Engineer: What surface does this nanobody cover?

Analyst: A mostly helical patch of a LysR family transcriptional regulator from Gammaproteobacteria, with two neighboring loops. All structures and outcomes here are computed, not measured.

Engineer: The target is: MRDDLNAIPVFVTVVESGNFASAAAILHVTRSAVGKTIARLEARLGVALFQRTTRRQLLTEEGEQFYLQCREALERIREAEETLPARQR

The starting nanobody is: QVQLQESGGGLVQAGGSLRLSCATSTHLSNFLNVAWFRQAPGKEREFVAVLLWAADNTDYANSVKNRFTISRDNAKNTVYLQMNSLKPEDTAVYYCAARSRLGDGYSPEDFDNWGQGTQVTVSS

Numbering is sequential along each chain. Mutations are in the binder, and the parent is the best design so far.

The first trial makes Trp53 to Tyr and Ala54 to Arg in CDR2. Both backbones hydrogen-bond to target Glu16, and both residues touch target Arg71.

Analyst: Predicted affinity falls sharply, with no reliable pose. A long, positive arginine may fit poorly beside target Arg71.

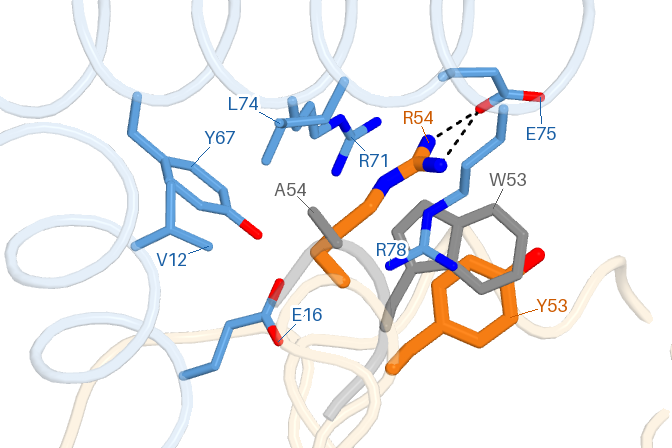
Trp53 to Tyr and Ala54 to Arg near target Glu16 and Arg71, with old side chains gray, new ones orange and target residues blue. Here and below, any dashes link polar atoms that lie close in one sampled model; some don't hold up in repeat predictions, and the text doesn't count them.

Engineer: And Ser29 to Asp with Asp59 to Trp? Ser29 grazes target Arg71 and Glu75; Asp59 lies against target Ile26.

Analyst: The pair is predicted to destabilize the complex. The placement is too uncertain to show why.

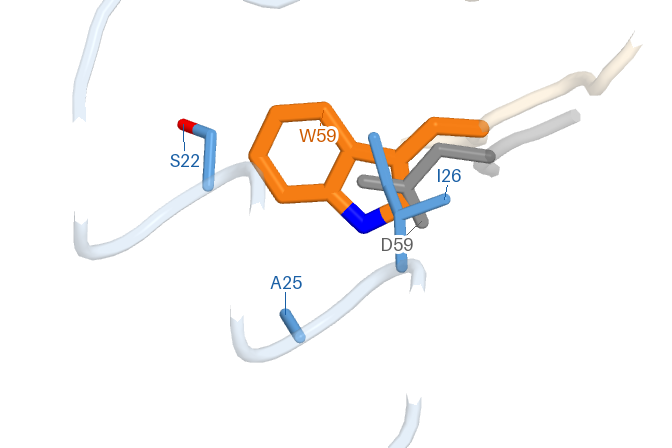
Asp59 to Trp near target Ala25 and Ile26.

Engineer: What about Ser29 to Asp, Leu32 to Ile and Asp104 to Glu? Leu32 touches target Glu16 and Tyr67; Asp104 salt-bridges target Arg56.

Analyst: Predicted affinity falls, again without a dependable pose. Both trials with Asp29 lose, perhaps through repulsion from target Glu75, but neither isolates it.

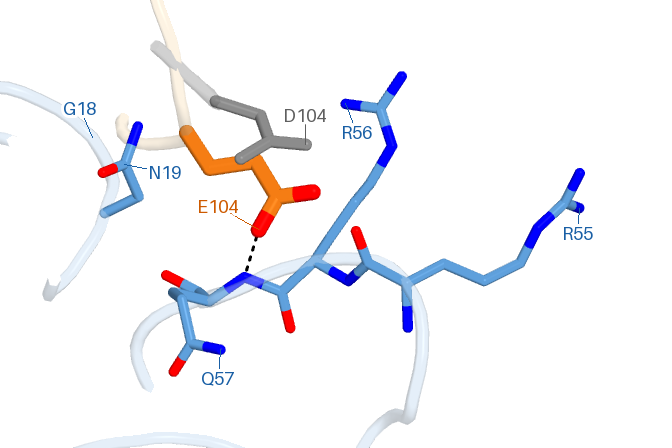
Asp104 to Glu near target Asn19 and Arg56.

Engineer: Take Leu52 to Phe and Ala54 to Thr. Leu52 rests on target Thr13, Glu16 and Ser17, and Ala54 on target Arg71.

Analyst: They are predicted to destabilize the complex greatly, leaving the pose unresolved. Both add bulk where CDR2 may have little room.

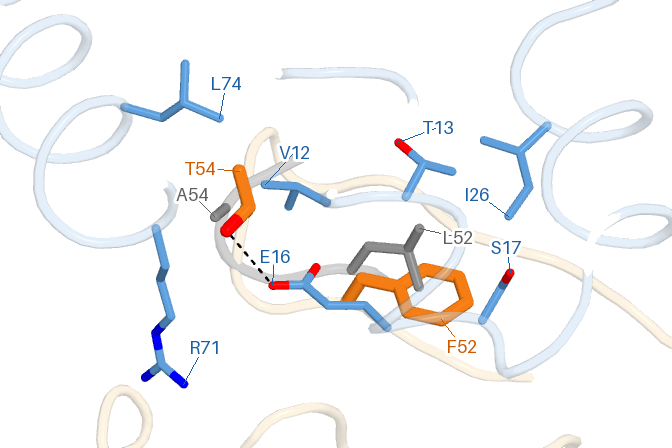
Leu52 to Phe and Ala54 to Thr near target Thr13, Glu16 and Arg71.

Engineer: Next come Asn33 to Thr, Leu102 to Tyr and Tyr106 to Phe. Asn33 bonds to target Glu16's backbone. In CDR3, Leu102 touches target Leu59 and Glu64, and Tyr106 target Ser17 and Ser22.

Analyst: Predicted affinity falls steeply. No trustworthy pose emerges to explain it.

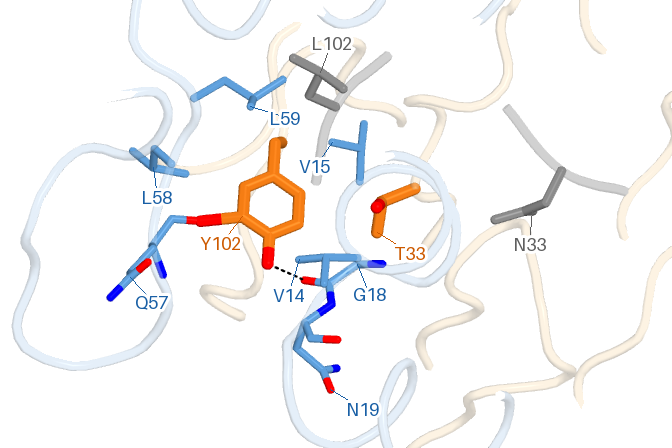
Asn33 to Thr and Leu102 to Tyr, with target Val15 and Leu59.

Engineer: Suppose Tyr106 to Phe joins Leu32 to Ile and Asp110 to Glu? Asp110 has no lasting contact.

Analyst: That combination is predicted to stabilize the complex and becomes the parent. Phe106 meets target Ser17 and Ile26, and Gly105 gains a backbone bond to target Ser17. Ile32 keeps only target Glu16, and Glu110 stays free. Dropping the hydroxyl may suit nonpolar Ile26, though credit is shared.

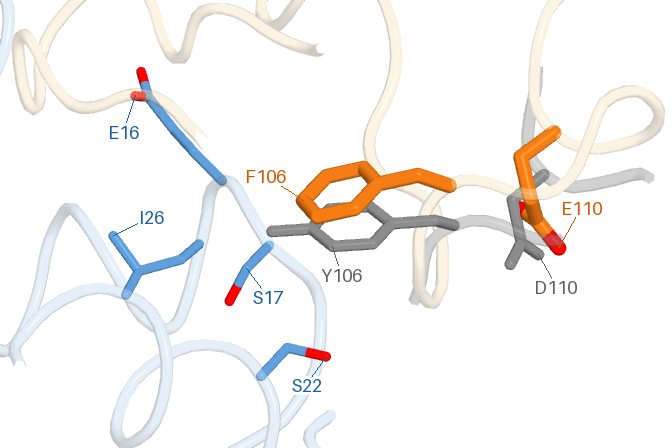
Tyr106 to Phe and Asp110 to Glu, with target Ser17 and Ile26.

Engineer: How about Ile32 to Tyr, Asn57 to Trp and Leu102 to Tyr? They currently touch target Glu16, Ile26, and Val15 with Leu59, respectively.

Analyst: Predicted affinity falls a long way. Yet Tyr32 adds target Val15 and Tyr67, Trp57 adds target Leu27, and Tyr102 bonds to the backbones of target Gly18 and Gln57. These richer contacts don't explain the loss.

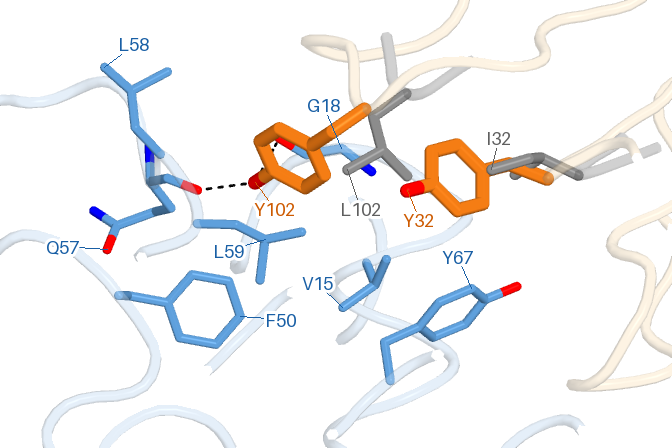
Ile32 to Tyr and Leu102 to Tyr near target Val15, Leu59 and Tyr67.

Engineer: Consider Ala55 to Glu, Leu102 to Ser and Asp104 to Gln. Ala55 sits against target Val12 and Thr13, Leu102 against target Val15 and Leu59, and Asp104 bonds to target Asn19 beside Arg56.

Analyst: They are predicted to destabilize the complex severely, with no credible pose. Glu55 may repel target Glu16, while Ser102 gives up nonpolar surface.

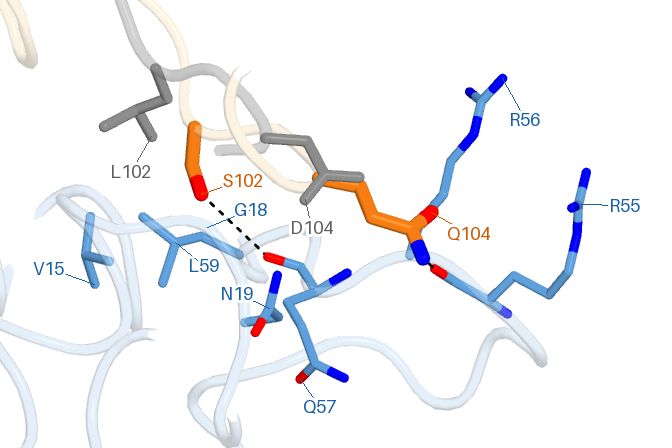
Leu102 to Ser and Asp104 to Gln near target Asn19, Arg56 and Leu59.

Engineer: And Phe31 to Trp with Arg99 to Lys? Phe31 makes no consistent contact; Arg99 bonds to target Glu16's backbone.

Analyst: Predicted affinity falls. Trp31's backbone bonds to target Arg71, but Lys99 only brushes target Glu16. The shorter lysine may not reach well enough.

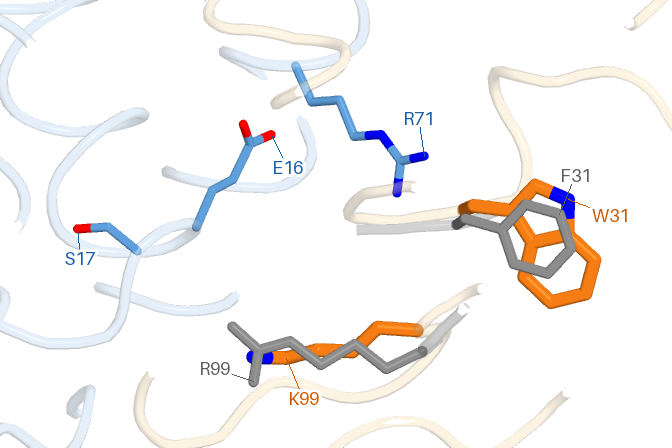
Phe31 to Trp and Arg99 to Lys near target Glu16 and Arg71.

Engineer: What of Trp53 to Ile and Asn57 to Leu? Trp53 lies on target Arg71 and Glu75, and Asn57 on target Ile26.

Analyst: Predicted affinity rises sharply, and both are kept. Ile53 sheds the ring's contacts but retains backbone bonds to target Glu16 and Arg78. Leu57 touches target Thr13 and Ile26. Plausibly the ring is dispensable and leucine suits that nonpolar spot.

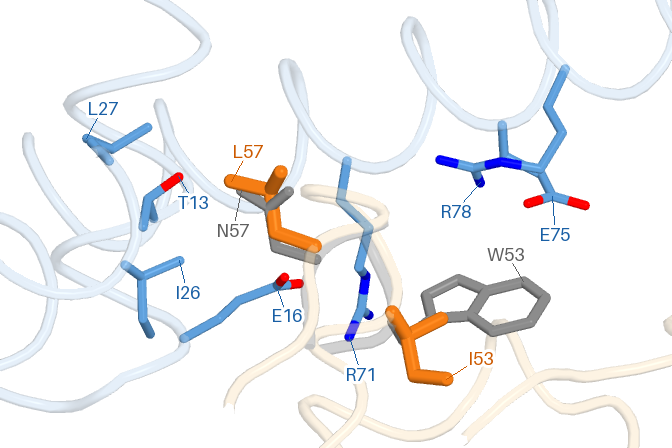
Trp53 to Ile and Asn57 to Leu near target Thr13, Ile26 and Arg71.

Engineer: Now Asp56 to Gly with Leu102 to Tyr? Asp56 skims target Arg78; Leu102 touches target Leu59, Glu64 and Tyr67.

Analyst: Predicted affinity holds level, so the parent stays. Tyr102 bonds to target Gly18 and Gln57 but leaves Glu64 and Tyr67, possibly an even trade.

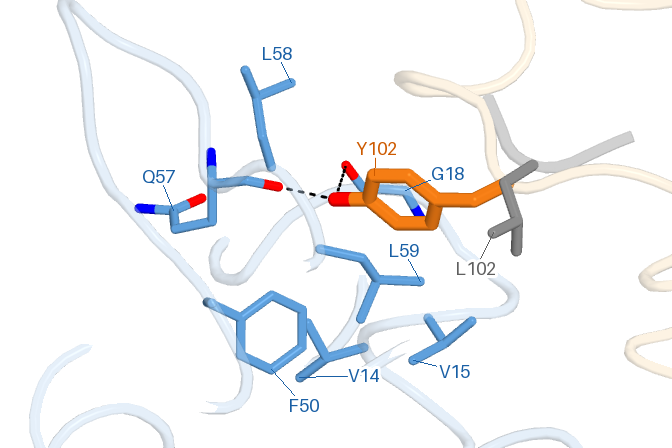
Leu102 to Tyr near target Gly18, Gln57 and Leu59.

Engineer: And Leu102 to Tyr with Asn33 to Thr and Asp59 to Tyr? Asn33 still bonds to target Glu16, and Asp59 touches target Ile26.

Analyst: These are predicted to stabilize the complex, and all carry forward. Thr33 keeps the bond, and Tyr59 covers target Ala25 and Ile26, probably suiting them better than a charge. Tyr102 holds target Leu59, Glu64 and Tyr67 and adds Val15, so its fit seems to depend on context.

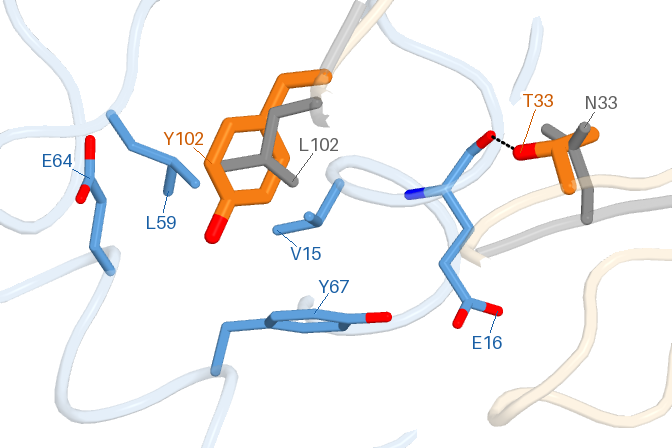
Asn33 to Thr and Leu102 to Tyr near target Glu16, Leu59 and Tyr67.

Engineer: What happens with Ile53 to Tyr and Ala55 to Phe? Both backbones bond to target Glu16.

Analyst: A large fall in predicted affinity follows. Tyr53 meets target Arg71, and Phe55 reaches target Pro9, Val12 and Leu74 but loses its Glu16 bond. The rings may displace the loop.

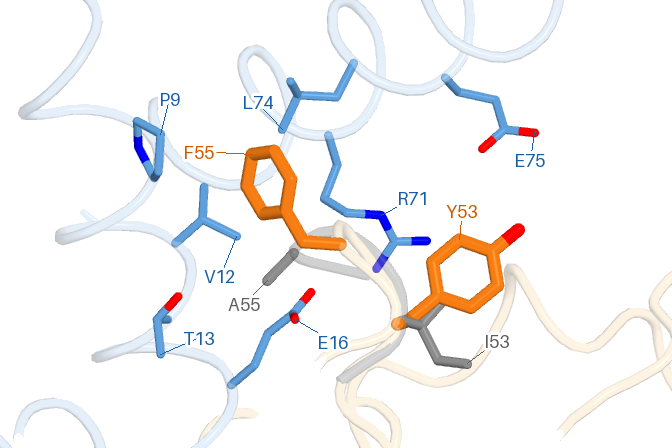
Ile53 to Tyr and Ala55 to Phe near target Val12, Glu16 and Arg71.

Engineer: And reverting Phe106 to Tyr and Glu110 to Asp? Phe106 rests on target Ser17 and Ile26; Glu110 now salt-bridges target Arg56.

Analyst: The reversal is predicted to destabilize the complex strongly. Tyr106 makes only glancing contact, and Asp110 loses the bridge, presumably being too short. Either could matter.

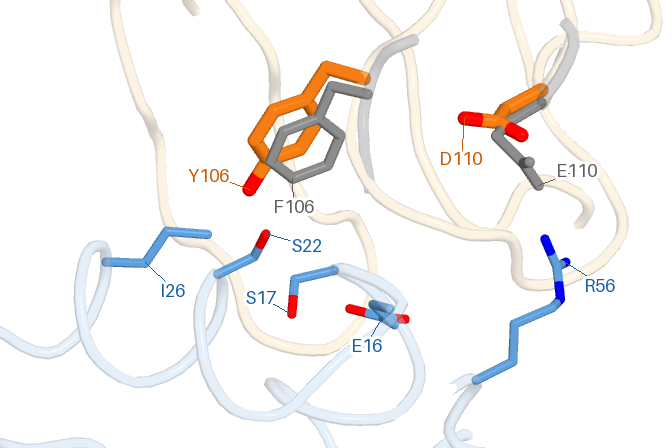
Phe106 to Tyr and Glu110 to Asp, with target Ser17, Ile26 and Arg56.

Engineer: How do Thr33 to Val and Asp56 to Gly fare? Thr33 bonds to target Glu16's backbone; Asp56 grazes target Arg78.

Analyst: Predicted affinity is about unchanged, and the parent stays. The similarly shaped Val33 leans on target Glu16 instead, suggesting the bond is replaceable.

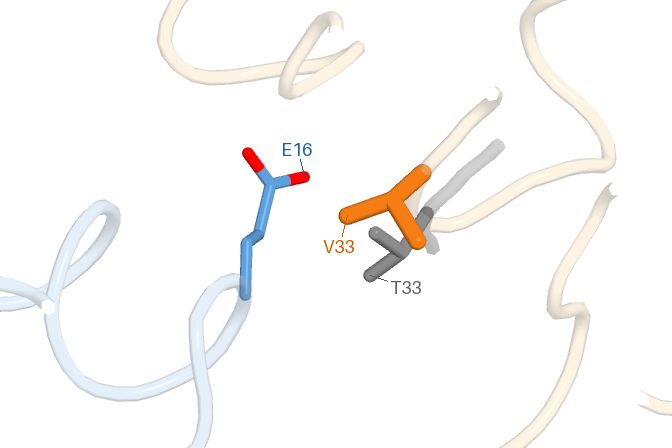
Thr33 to Val beside target Glu16.

Engineer: Then His27 to Arg, Tyr102 to Asn and Gly103 to Ser? His27 is free, Tyr102 spans target Val15, Leu59, Glu64 and Tyr67, and Gly103 brushes target Ser17, Gly18 and Arg56.

Analyst: Predicted affinity falls. Arg27 gains a salt bridge to target Glu79, but Asn102 and Ser103 make only faint contact. Losing the ring's packing probably outweighs the bridge.

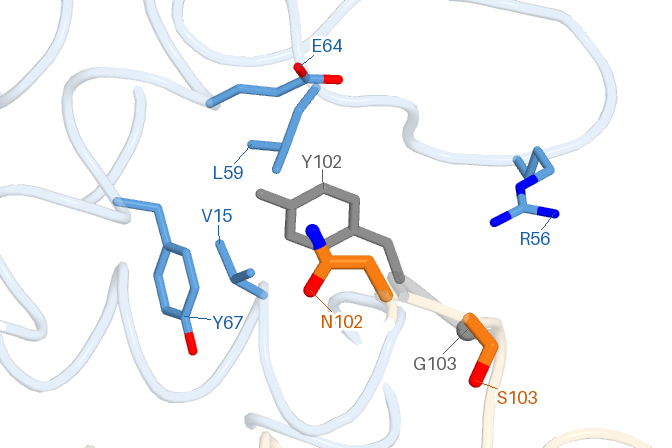
Tyr102 to Asn and Gly103 to Ser near target Val15, Arg56 and Leu59.

Engineer: What about Phe31 to Ile, Thr33 to Ser and Asp56 to Asn? Phe31 grazes target Arg71, Thr33 bonds to target Glu16, and Asp56 skims target Arg78.

Analyst: They are predicted to destabilize the complex. Ser33 loses the bond without valine's packing, which may contribute. Asn56 leaves target Arg78, and Ala54 loses its bond there.

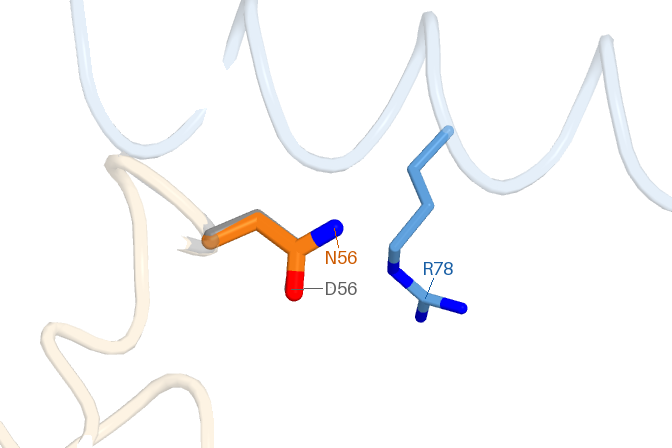
Asp56 to Asn near target Arg78.

Engineer: Which design comes out best?

Analyst: The one from the trial that adds Thr33, Tyr59 and Tyr102. Its modelled interface is confident, and its predicted affinity is far above the start: QVQLQESGGGLVQAGGSLRLSCATSTHLSNFITVAWFRQAPGKEREFVAVLLIAADLTYYANSVKNRFTISRDNAKNTVYLQMNSLKPEDTAVYYCAARSRYGDGFSPEEFDNWGQGTQVTVSS

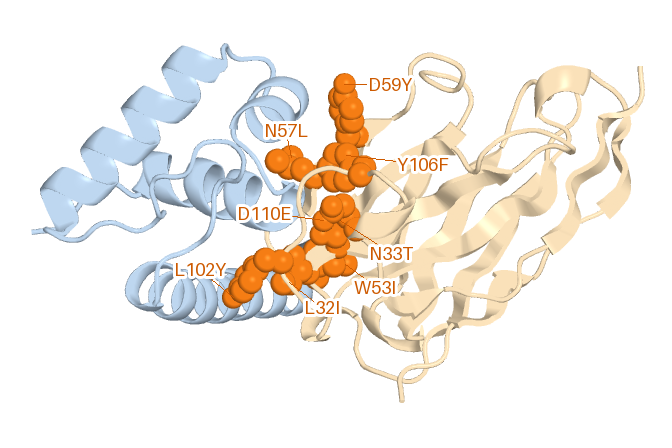
The final complex, target pale blue and binder pale orange, with side chains that differ from the start as orange spheres.

Engineer: So what does this target want?

Analyst: The predictions favor a binder gathered around target Glu16, with backbone bonds from Ile53, Ala54 and Ala55, and Arg99 and Thr33 reaching its backbone; valine also serves at 33. They favor Leu52, Leu57, Tyr59 and Phe106 around target Ile26, and leucine or tyrosine at 102 against target Leu59. Asp104 meets target Asn19, and Glu110 pairs with target Arg56.

They disfavor enlarging binder positions 52, 54 and 55, small polar residues at 102, and aspartate at 29. Since these mutations all come in groups, each preference remains an inference.